Engineer: A cysteine at the end of a strand, just ahead of a short loop of small residues, marks the site on our target, the lactose/cellobiose-specific IIB subunit of the PTS system from Anaerococcus.

The target sequence is: MKVIVACANGAGTSLMMMNKIKQAFKELDYKGKLDISHCSLSEGKSTGRNADVIFCAINFTKDFDALKSKGVEIIGMKNILSKDEAIEKIKEHNLLEK

The starting nanobody is: QVQLQESGGGLVQPGGSLRLSCAASGFTLSEYYMSWVRQAPGEGREWVSYIDVDDGKPYYARSVKGRFTIARDNVKNTLYLLMDSLKSDDTAVYYCARIEPPRGGRYVSIHWGQGTQVTVSS

Predicted structure:
Amino acid sequence: MKVIVACANGAGTSLMMMNKIKQAFKELDYKGKLDISHCSLSEGKSTGRNADVIFCAINFTKDFDALKSKGVEIIGMKNILSKDEAIEKIKEHNLLEK
Amino acid sequence: QVQLQESGGGLVQPGGSLRLSCAASGFTLSEYYMSWVRQAPGEGREWVSYIDVDDGKPYYARSVKGRFTIARDNVKNTLYLLMDSLKSDDTAVYYCARIEPPRGGRYVSIHWGQGTQVTVSS
Repeated sequence: MKVIVACANGAGTSLMMMNKIKQAFKELDYKGKLDISHCSLSEGKSTGRNADVIFCAINFTKDFDALKSKGVEIIGMKNILSKDEAIEKIKEHNLLEK
Repeated sequence: QVQLQESGGGLVQPGGSLRLSCAASGFTLSEYYMSWVRQAPGEGREWVSYIDVDDGKPYYARSVKGRFTIARDNVKNTLYLLMDSLKSDDTAVYYCARIEPPRGGRYVSIHWGQGTQVTVSS
């Protein structure tokens, strides 16, 4: 499963967000291959058609509407640094089945 | 109330070492994501390092990995950046940054320190 983590913040927050999501998949004992990377919102929009899933802050989910129409799953998080919320979103979107 | 005070900068020769300190007050440092960020003259801010809140694992920018070490002292409420094998490209103002969790899906808020100058020159 190819996952992109797209964030517009500075100070390393996209990496922090990605690492929380990695921790969530590990805690849920995801058995598949996880190909996860982080990038800017701009990079996510231009390269995201190759992804199965894009995580972003919930306020930016509309930035990915074109990709959503092409079948990319767009997941918005209210607290991008919350492992517990990442776990909830992974379950809610059935990502362990991928 | 929230204060971040960096110190330990200075002039050093290439290959030298420095230890930066970031004394935090008004909050418990271990409860927040903390980063080191630097800004070279005429450039934007570049992320350097952070420590994960949950497992304490350090992360580094590719440009500093293997040369810099981030650490925290929860008793002194202080974040450190140990810089070894310094190069001229490391010349910058170094900032400590506290990352506030977002509310309602917004950007995280960042509280910046005052900065400490590091100059690597022969």

Numbering runs sequentially along each chain, not by an antibody scheme. How do the two meet?

Analyst: Every structure here, and every gain, loss or tie, is computed rather than measured. The binder's framework residues Val37 and Trp47 cover target Ala11. Its Tyr33, Tyr50 and Ile99 gather around Met16 on a target helix, and its Asp52 and Asp54 form salt bridges with that helix's Lys20. CDR3 reaches across to target Ala8, Asn59, Phe60 and the loop around Ile80.

Engineer: Would D52Y+G105P+Y107D, in CDR2 and CDR3, be a step backward for this binder?

Analyst: Yes, predicted binding worsens greatly. No reliable pose emerges, so only the old contacts offer clues. Tyrosine cannot keep Asp52's salt bridge to target Lys20, proline restricts a backbone that bonded to target Asn59 and Lys78, and aspartate removes the ring lying against target Ala8 and Phe60. Any of these could contribute.

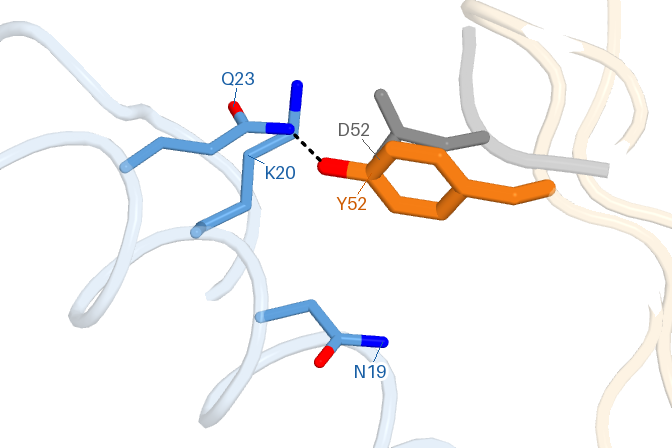
D52Y beside target Asn19, Lys20 and Gln23, with the old side chain gray, the new one orange and target residues blue. Dashes in these pictures mark polar contacts in a single prediction; a bond that most other predictions lack is treated as absent in the text.

Engineer: Is binding lower or higher after I99N+G105W+Y107V, all in CDR3?

Analyst: Lower, by prediction, so the starting design stays. The pose is again uncertain. Plausibly, polar asparagine suits target Thr13 and Met16 less than isoleucine does, tryptophan crowds the glycine's space, or valine cannot replace the tyrosine ring.

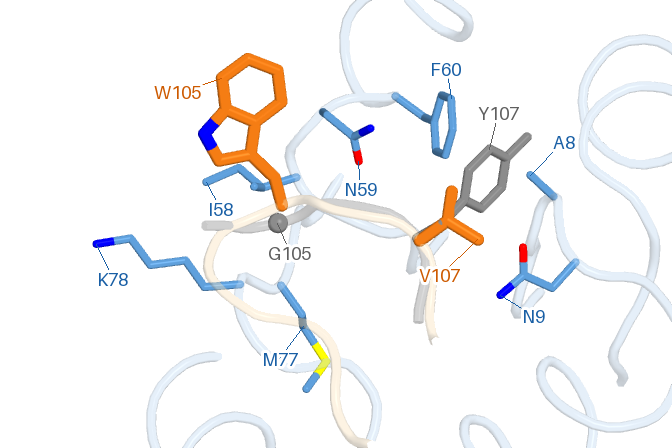
G105W and Y107V near target Ala8, Asn59, Phe60 and Lys78.

Engineer: Would V108P, in CDR3, be a gain or a loss?

Analyst: A predicted gain, and it carries forward. Proline keeps valine's contact with target Ile80, adds Thr13 and makes a backbone hydrogen bond to Asn9. Nearby, binder Pro102 reaches target Leu81, Gly104 bonds to target Asn59, and Tyr107 bonds to the backbone of target Ala6. Proline's ring may hold the loop in a shape that fits.

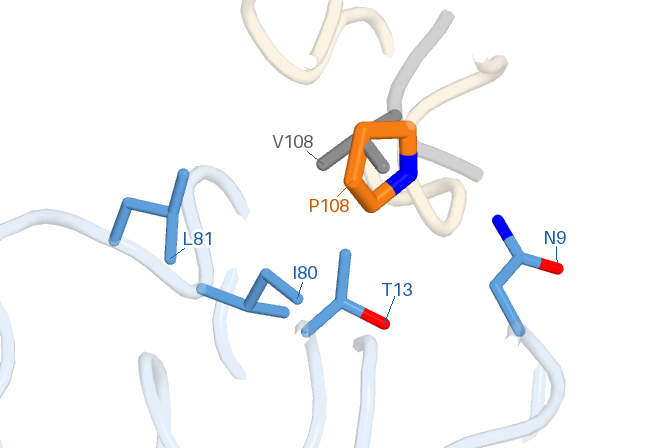
V108P with target Asn9, Thr13, Ile80 and Leu81.

Engineer: Would G104D+R106S, in the same loop, set the binder back?

Analyst: No, it is a computed step forward and becomes the best design so far. Asp104 keeps the backbone bond to target Asn59, and Ser106, like the arginine, only grazes the target. Binder Pro102 loses target Leu81, so the contacts don't explain the gain.

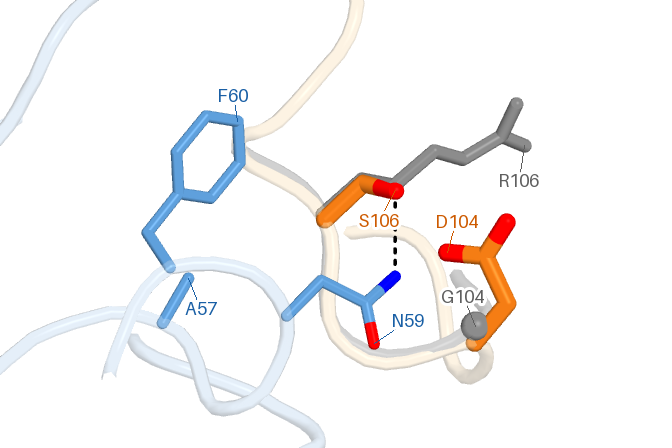
R106S and G104D with target Ala57, Asn59 and Phe60.

Engineer: Is binding lower or higher after Y33F+S106Y+Y107E, spanning CDR1 and CDR3?

Analyst: Lower, the prediction says. Phe33 rests against target Lys20 instead of hydrogen bonding to it, and Tyr106 settles on target Asn59. Glu107 trades tyrosine's broad packing and bonds to target Ala6 and Ala57 for a smaller footprint with bonds to Ala8 and Asn9. Binder Ser35 also loses packing on target Ala11, and Asp104 its bond to Asn59. No single cause can be picked out.

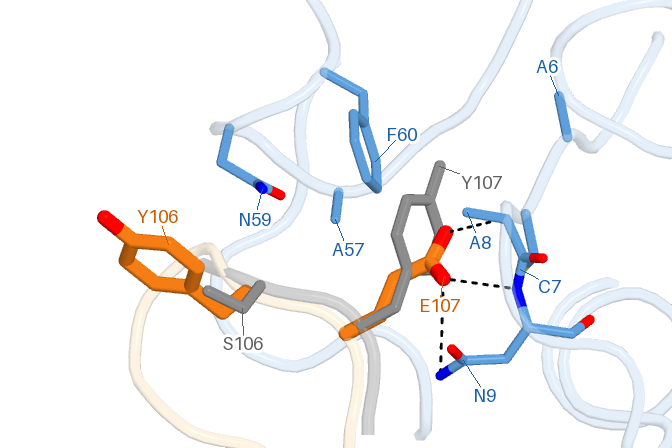
Y107E and S106Y with target Ala6 through Asn9, Ala57, Asn59 and Phe60.

Engineer: Would P101A+P102R+R103N+Y107E, within CDR3, be a gain or a loss?

Analyst: A modelled gain, and all four are kept. Ala101 still touches target Leu81, while Arg102 and Asn103 only brush target Lys78 and Asn79. Glu107 lies against target Cys7 and bonds to the backbone of Ala8 and Asn9, whose amide groups may welcome a negative charge. Binder Asp104 switches its backbone bond from target Asn59 to Lys78. Since Y107E also appears in the previous variant, the accompanying substitutions evidently matter.

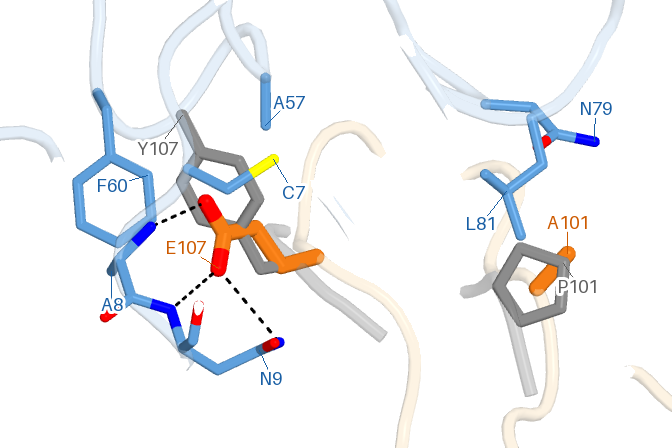
Y107E and P101A with target Cys7, Ala8, Asn9, Phe60 and Leu81.

Engineer: Would D52T+R102G+S106R+E107V be a step backward?

Analyst: Yes, a large one in predicted binding. Thr52 gives up the salt bridge to target Lys20, and Val107 touches target Asn9 and Phe60 without glutamate's hydrogen bonds. Binder positions 102 and 106 remain peripheral, so losing the acids is the likelier explanation.

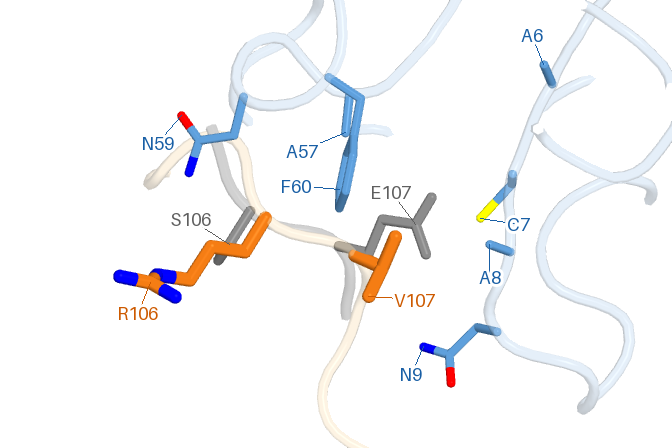
E107V and S106R with target Cys7, Ala8, Asn9, Asn59 and Phe60.

Engineer: Is binding lower or higher after G105V alone?

Analyst: Much lower, as modelled. The binder's Gly105 bonds backbone to backbone with target Ile58, Asn59 and Lys78. Valine loses those bonds, and neighboring Asp104 loses its own to Lys78. Such a close approach probably leaves little room for a side chain, or needs a bend that glycine makes easily.

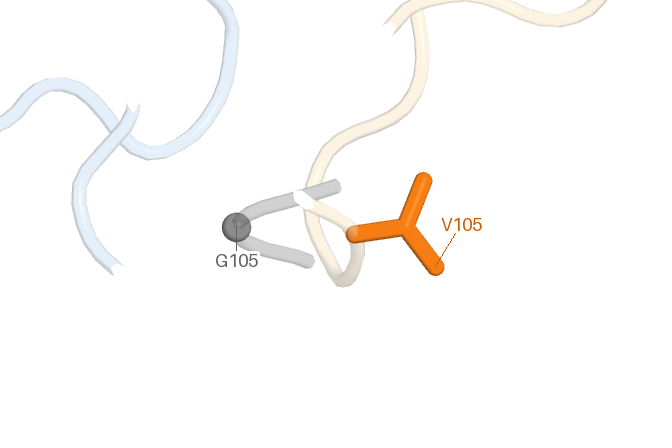
G105V, with the old binder laid onto the new pose and no target residue close enough to draw.

Engineer: Would I99V, at the start of CDR3, be a gain or a loss?

Analyst: Neither one, by prediction, so isoleucine stays. The shorter valine retains the hydrophobic contact with target Met16 and also touches Thr13, so the extra carbon seems dispensable.

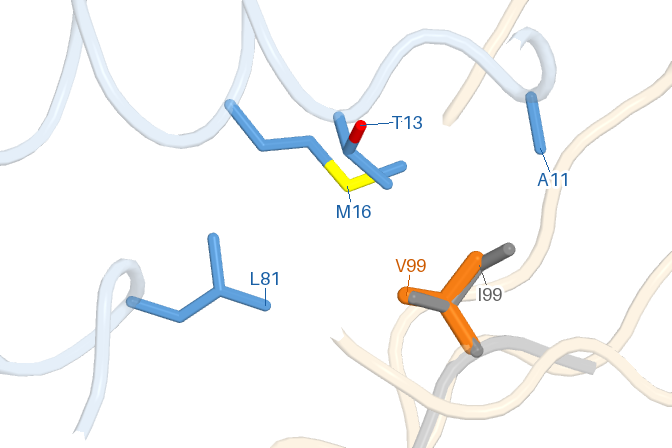
I99V with target Ala11, Thr13, Met16 and Leu81.

Engineer: Would T28S+P58A+I99V be a step backward?

Analyst: No, the prediction is more like standing still, and none is adopted. Binder positions 28 in CDR1 and 58 in CDR2 make no lasting contact before or after. Val99 still meets target Met16, and binder Ser35 regains packing on target Ala11 without evident benefit.

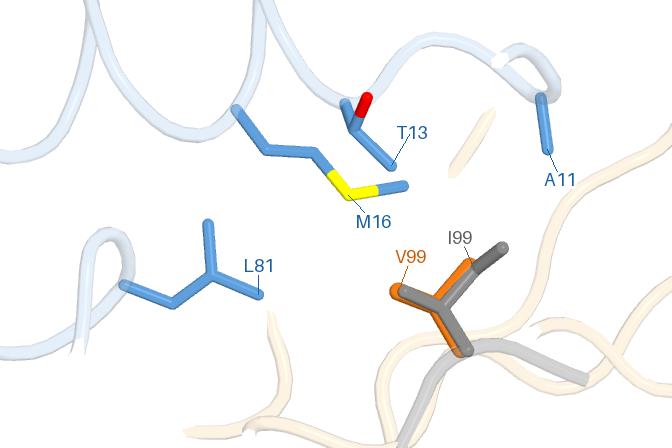
This variant's I99V beside target Ala11, Thr13, Met16 and Leu81.

Engineer: Is binding lower or higher after Y33G+Y50E+N103D+G105L, across all three CDRs?

Analyst: Far lower, as computed, with no dependable pose. The variant strips aromatic cover from target Leu15, Met16 and Leu81, along with the tyrosines' bonds to Asn19 and Lys20. It also puts bulk at binder position 105, where valine alone does harm. Asn103 has little contact to lose.

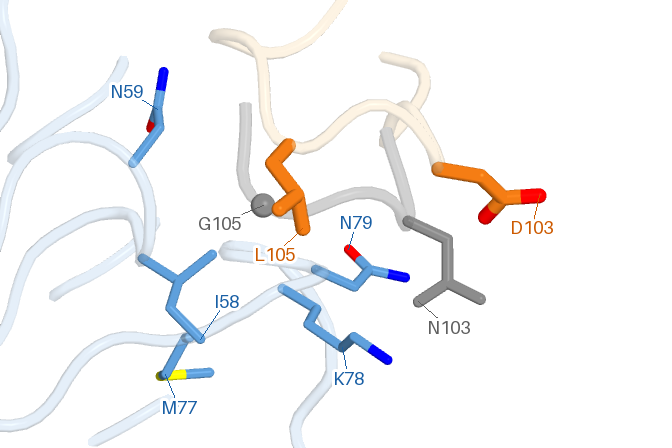
G105L and N103D with target Ile58, Asn59, Met77, Lys78 and Asn79.

Engineer: Would Y33F+I99V+S106Y be a gain or a loss?

Analyst: A predicted gain, giving a new best design so far. Phe33 lies against target Met16, Lys20 and Leu81, Val99 keeps Met16, and Tyr106 rests on target Asn59, which serine hardly reaches. Added packing may outweigh the hydrogen bonds lost from binder positions 33 and 105. Yet Y33F and S106Y also belong to an earlier losing variant, so neither is a gain in every setting.

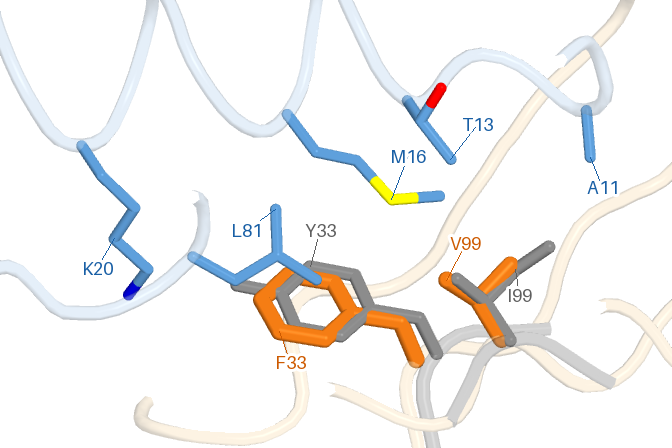
Y33F and I99V with target Thr13, Met16, Lys20 and Leu81.

Engineer: Would V99I+R102Y+D104N+Y106S set the binder back?

Analyst: Yes, expected binding falls sharply. Ile99 keeps target Met16, Tyr102 presses on target Lys78 and Asn79, and Asn104 and Ser106 bond to target Asn59. But binder positions 104 and 105 lose their backbone bonds to Lys78, Glu107 loses its bond to the backbone of target Asn9, and Pro108 leaves target Leu81. The loop appears to be unseated despite its new contacts.

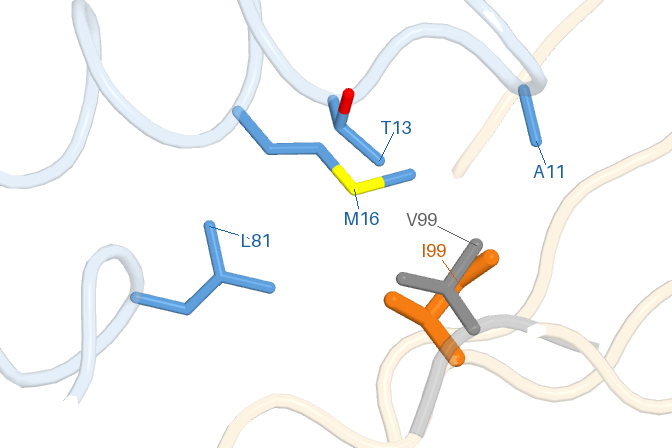
V99I with target Ala11, Thr13, Met16 and Leu81.

Engineer: Is binding lower or higher after F33D, in CDR1?

Analyst: Lower, by prediction. Aspartate still touches target Met16 and gains a salt bridge to Lys20, while binder Asp52 and Asp55 bond to target Gln23. The ring's packing against Lys20 and Leu81 disappears, however, and is apparently worth more than another acid beside an already paired lysine.

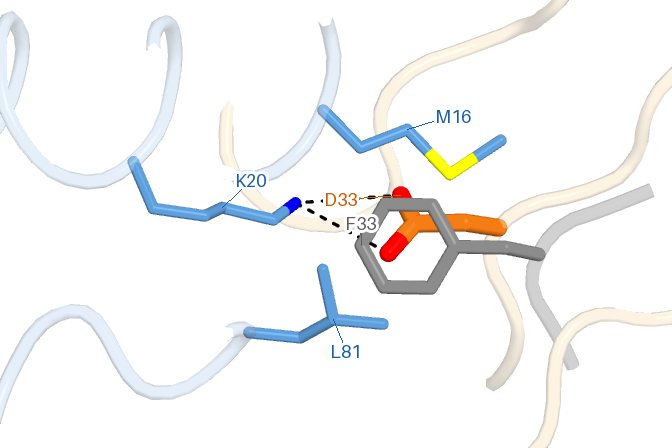
F33D with target Met16, Lys20 and Leu81.

Engineer: Would E31D, also in CDR1, be a gain or a loss?

Analyst: Neither one, as modelled, so glutamate stays. The charge is unchanged, and neither side chain consistently touches the target.

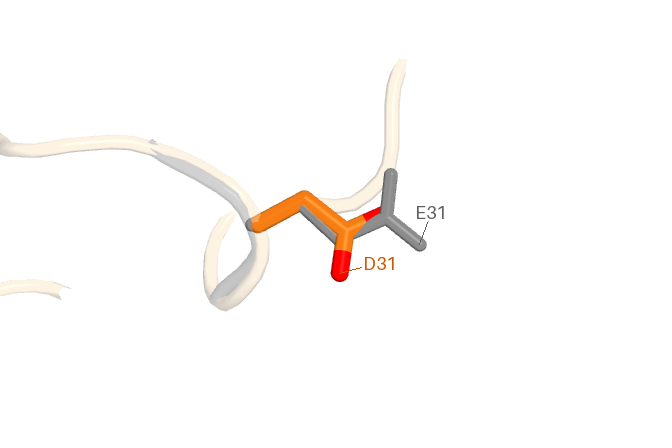
E31D, with no target residue near enough to draw.

Engineer: Would F33A+E107T+P108K be a step backward?

Analyst: Yes, predicted binding is much worse. Ala33 retains only target Met16, Thr107 lets go of the target, and Lys108 merely skims target Ala8 in place of proline's contacts with Asn9, Ile80 and Leu81. Binder Gly105 loses its backbone pairing too, suggesting that these CDR3 contacts support one another.

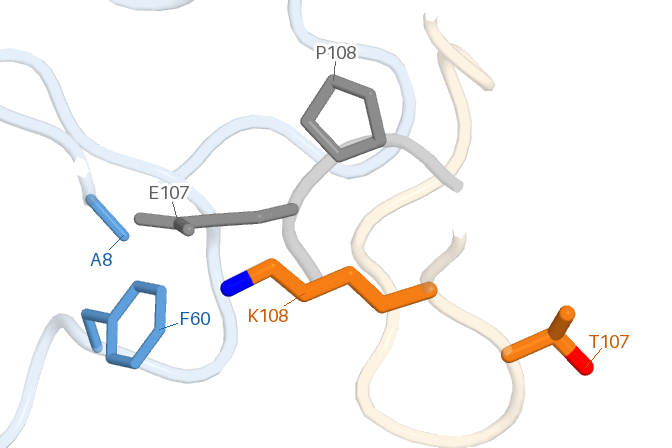
E107T and P108K near target Ala8 and Phe60, with the old binder laid onto the new pose.

Engineer: Is binding lower or higher after V99I+R102Y?

Analyst: Far lower, as computed. Ile99 adds target Thr13 to Met16, and Tyr102 leans on target Asn79, which arginine only brushes. Binder Asp104 loses its backbone bond to target Lys78. Because isoleucine and valine tie in an earlier background, suspicion falls on Tyr102 disturbing the loop, though no variant isolates it.

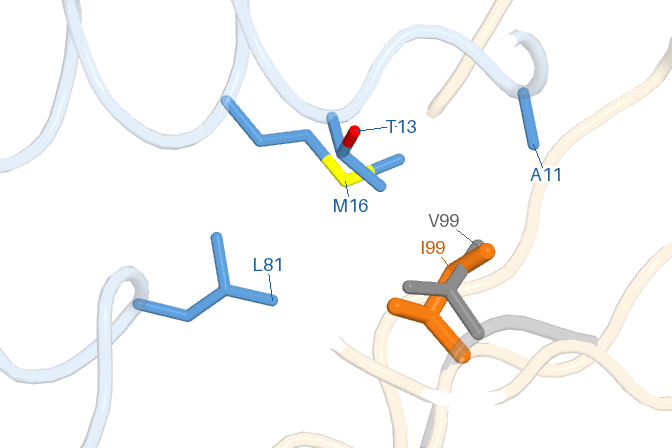
This variant's V99I beside target Ala11, Thr13, Met16 and Leu81.

Engineer: Which design is best overall?

Analyst: The one carrying Y33F+I99V+P101A+P102R+R103N+G104D+R106Y+Y107E+V108P relative to the start. Its predicted binding is far better, and its interface is modelled with confidence.

Its sequence is: QVQLQESGGGLVQPGGSLRLSCAASGFTLSEYFMSWVRQAPGEGREWVSYIDVDDGKPYYARSVKGRFTIARDNVKNTLYLLMDSLKSDDTAVYYCARVEARNDGYEPSIHWGQGTQVTVSS

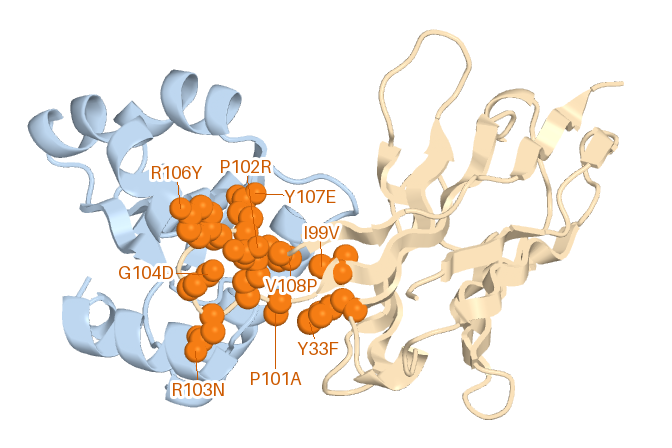
The whole final complex, with the target pale blue, the binder pale orange and side chains that differ from the start as orange spheres.

Engineer: So what does this target want from a binder?

Analyst: The predictions favor a CDR3 whose backbone sits close against the target. That means glycine at 105 for pairing with target Ile58, Asn59 and Lys78, and proline at 108 against target Ile80 and Leu81, the only gain shown by a lone substitution. In the final loop, Glu107 supplies an acid for the backbone of target Ala8 and Asn9, Asp104 pairs with Lys78 and Tyr106 covers Asn59, though their separate worth is unknown.

Along the target helix, they favor aromatic rings at binder positions 33 and 50 and valine or isoleucine at 99, all around Met16, with acids at 52 and 54 facing Lys20. The binder's framework cover over target Ala11 is never varied, and conservative substitutions away from the interface make little difference.

They argue against bulk at binder position 105 and against trading the ring at 33 for an acid. Less certainly, since these come in combinations, they disfavor tyrosine at 102, short side chains at 107, lysine at 108 and losing the acid at 52.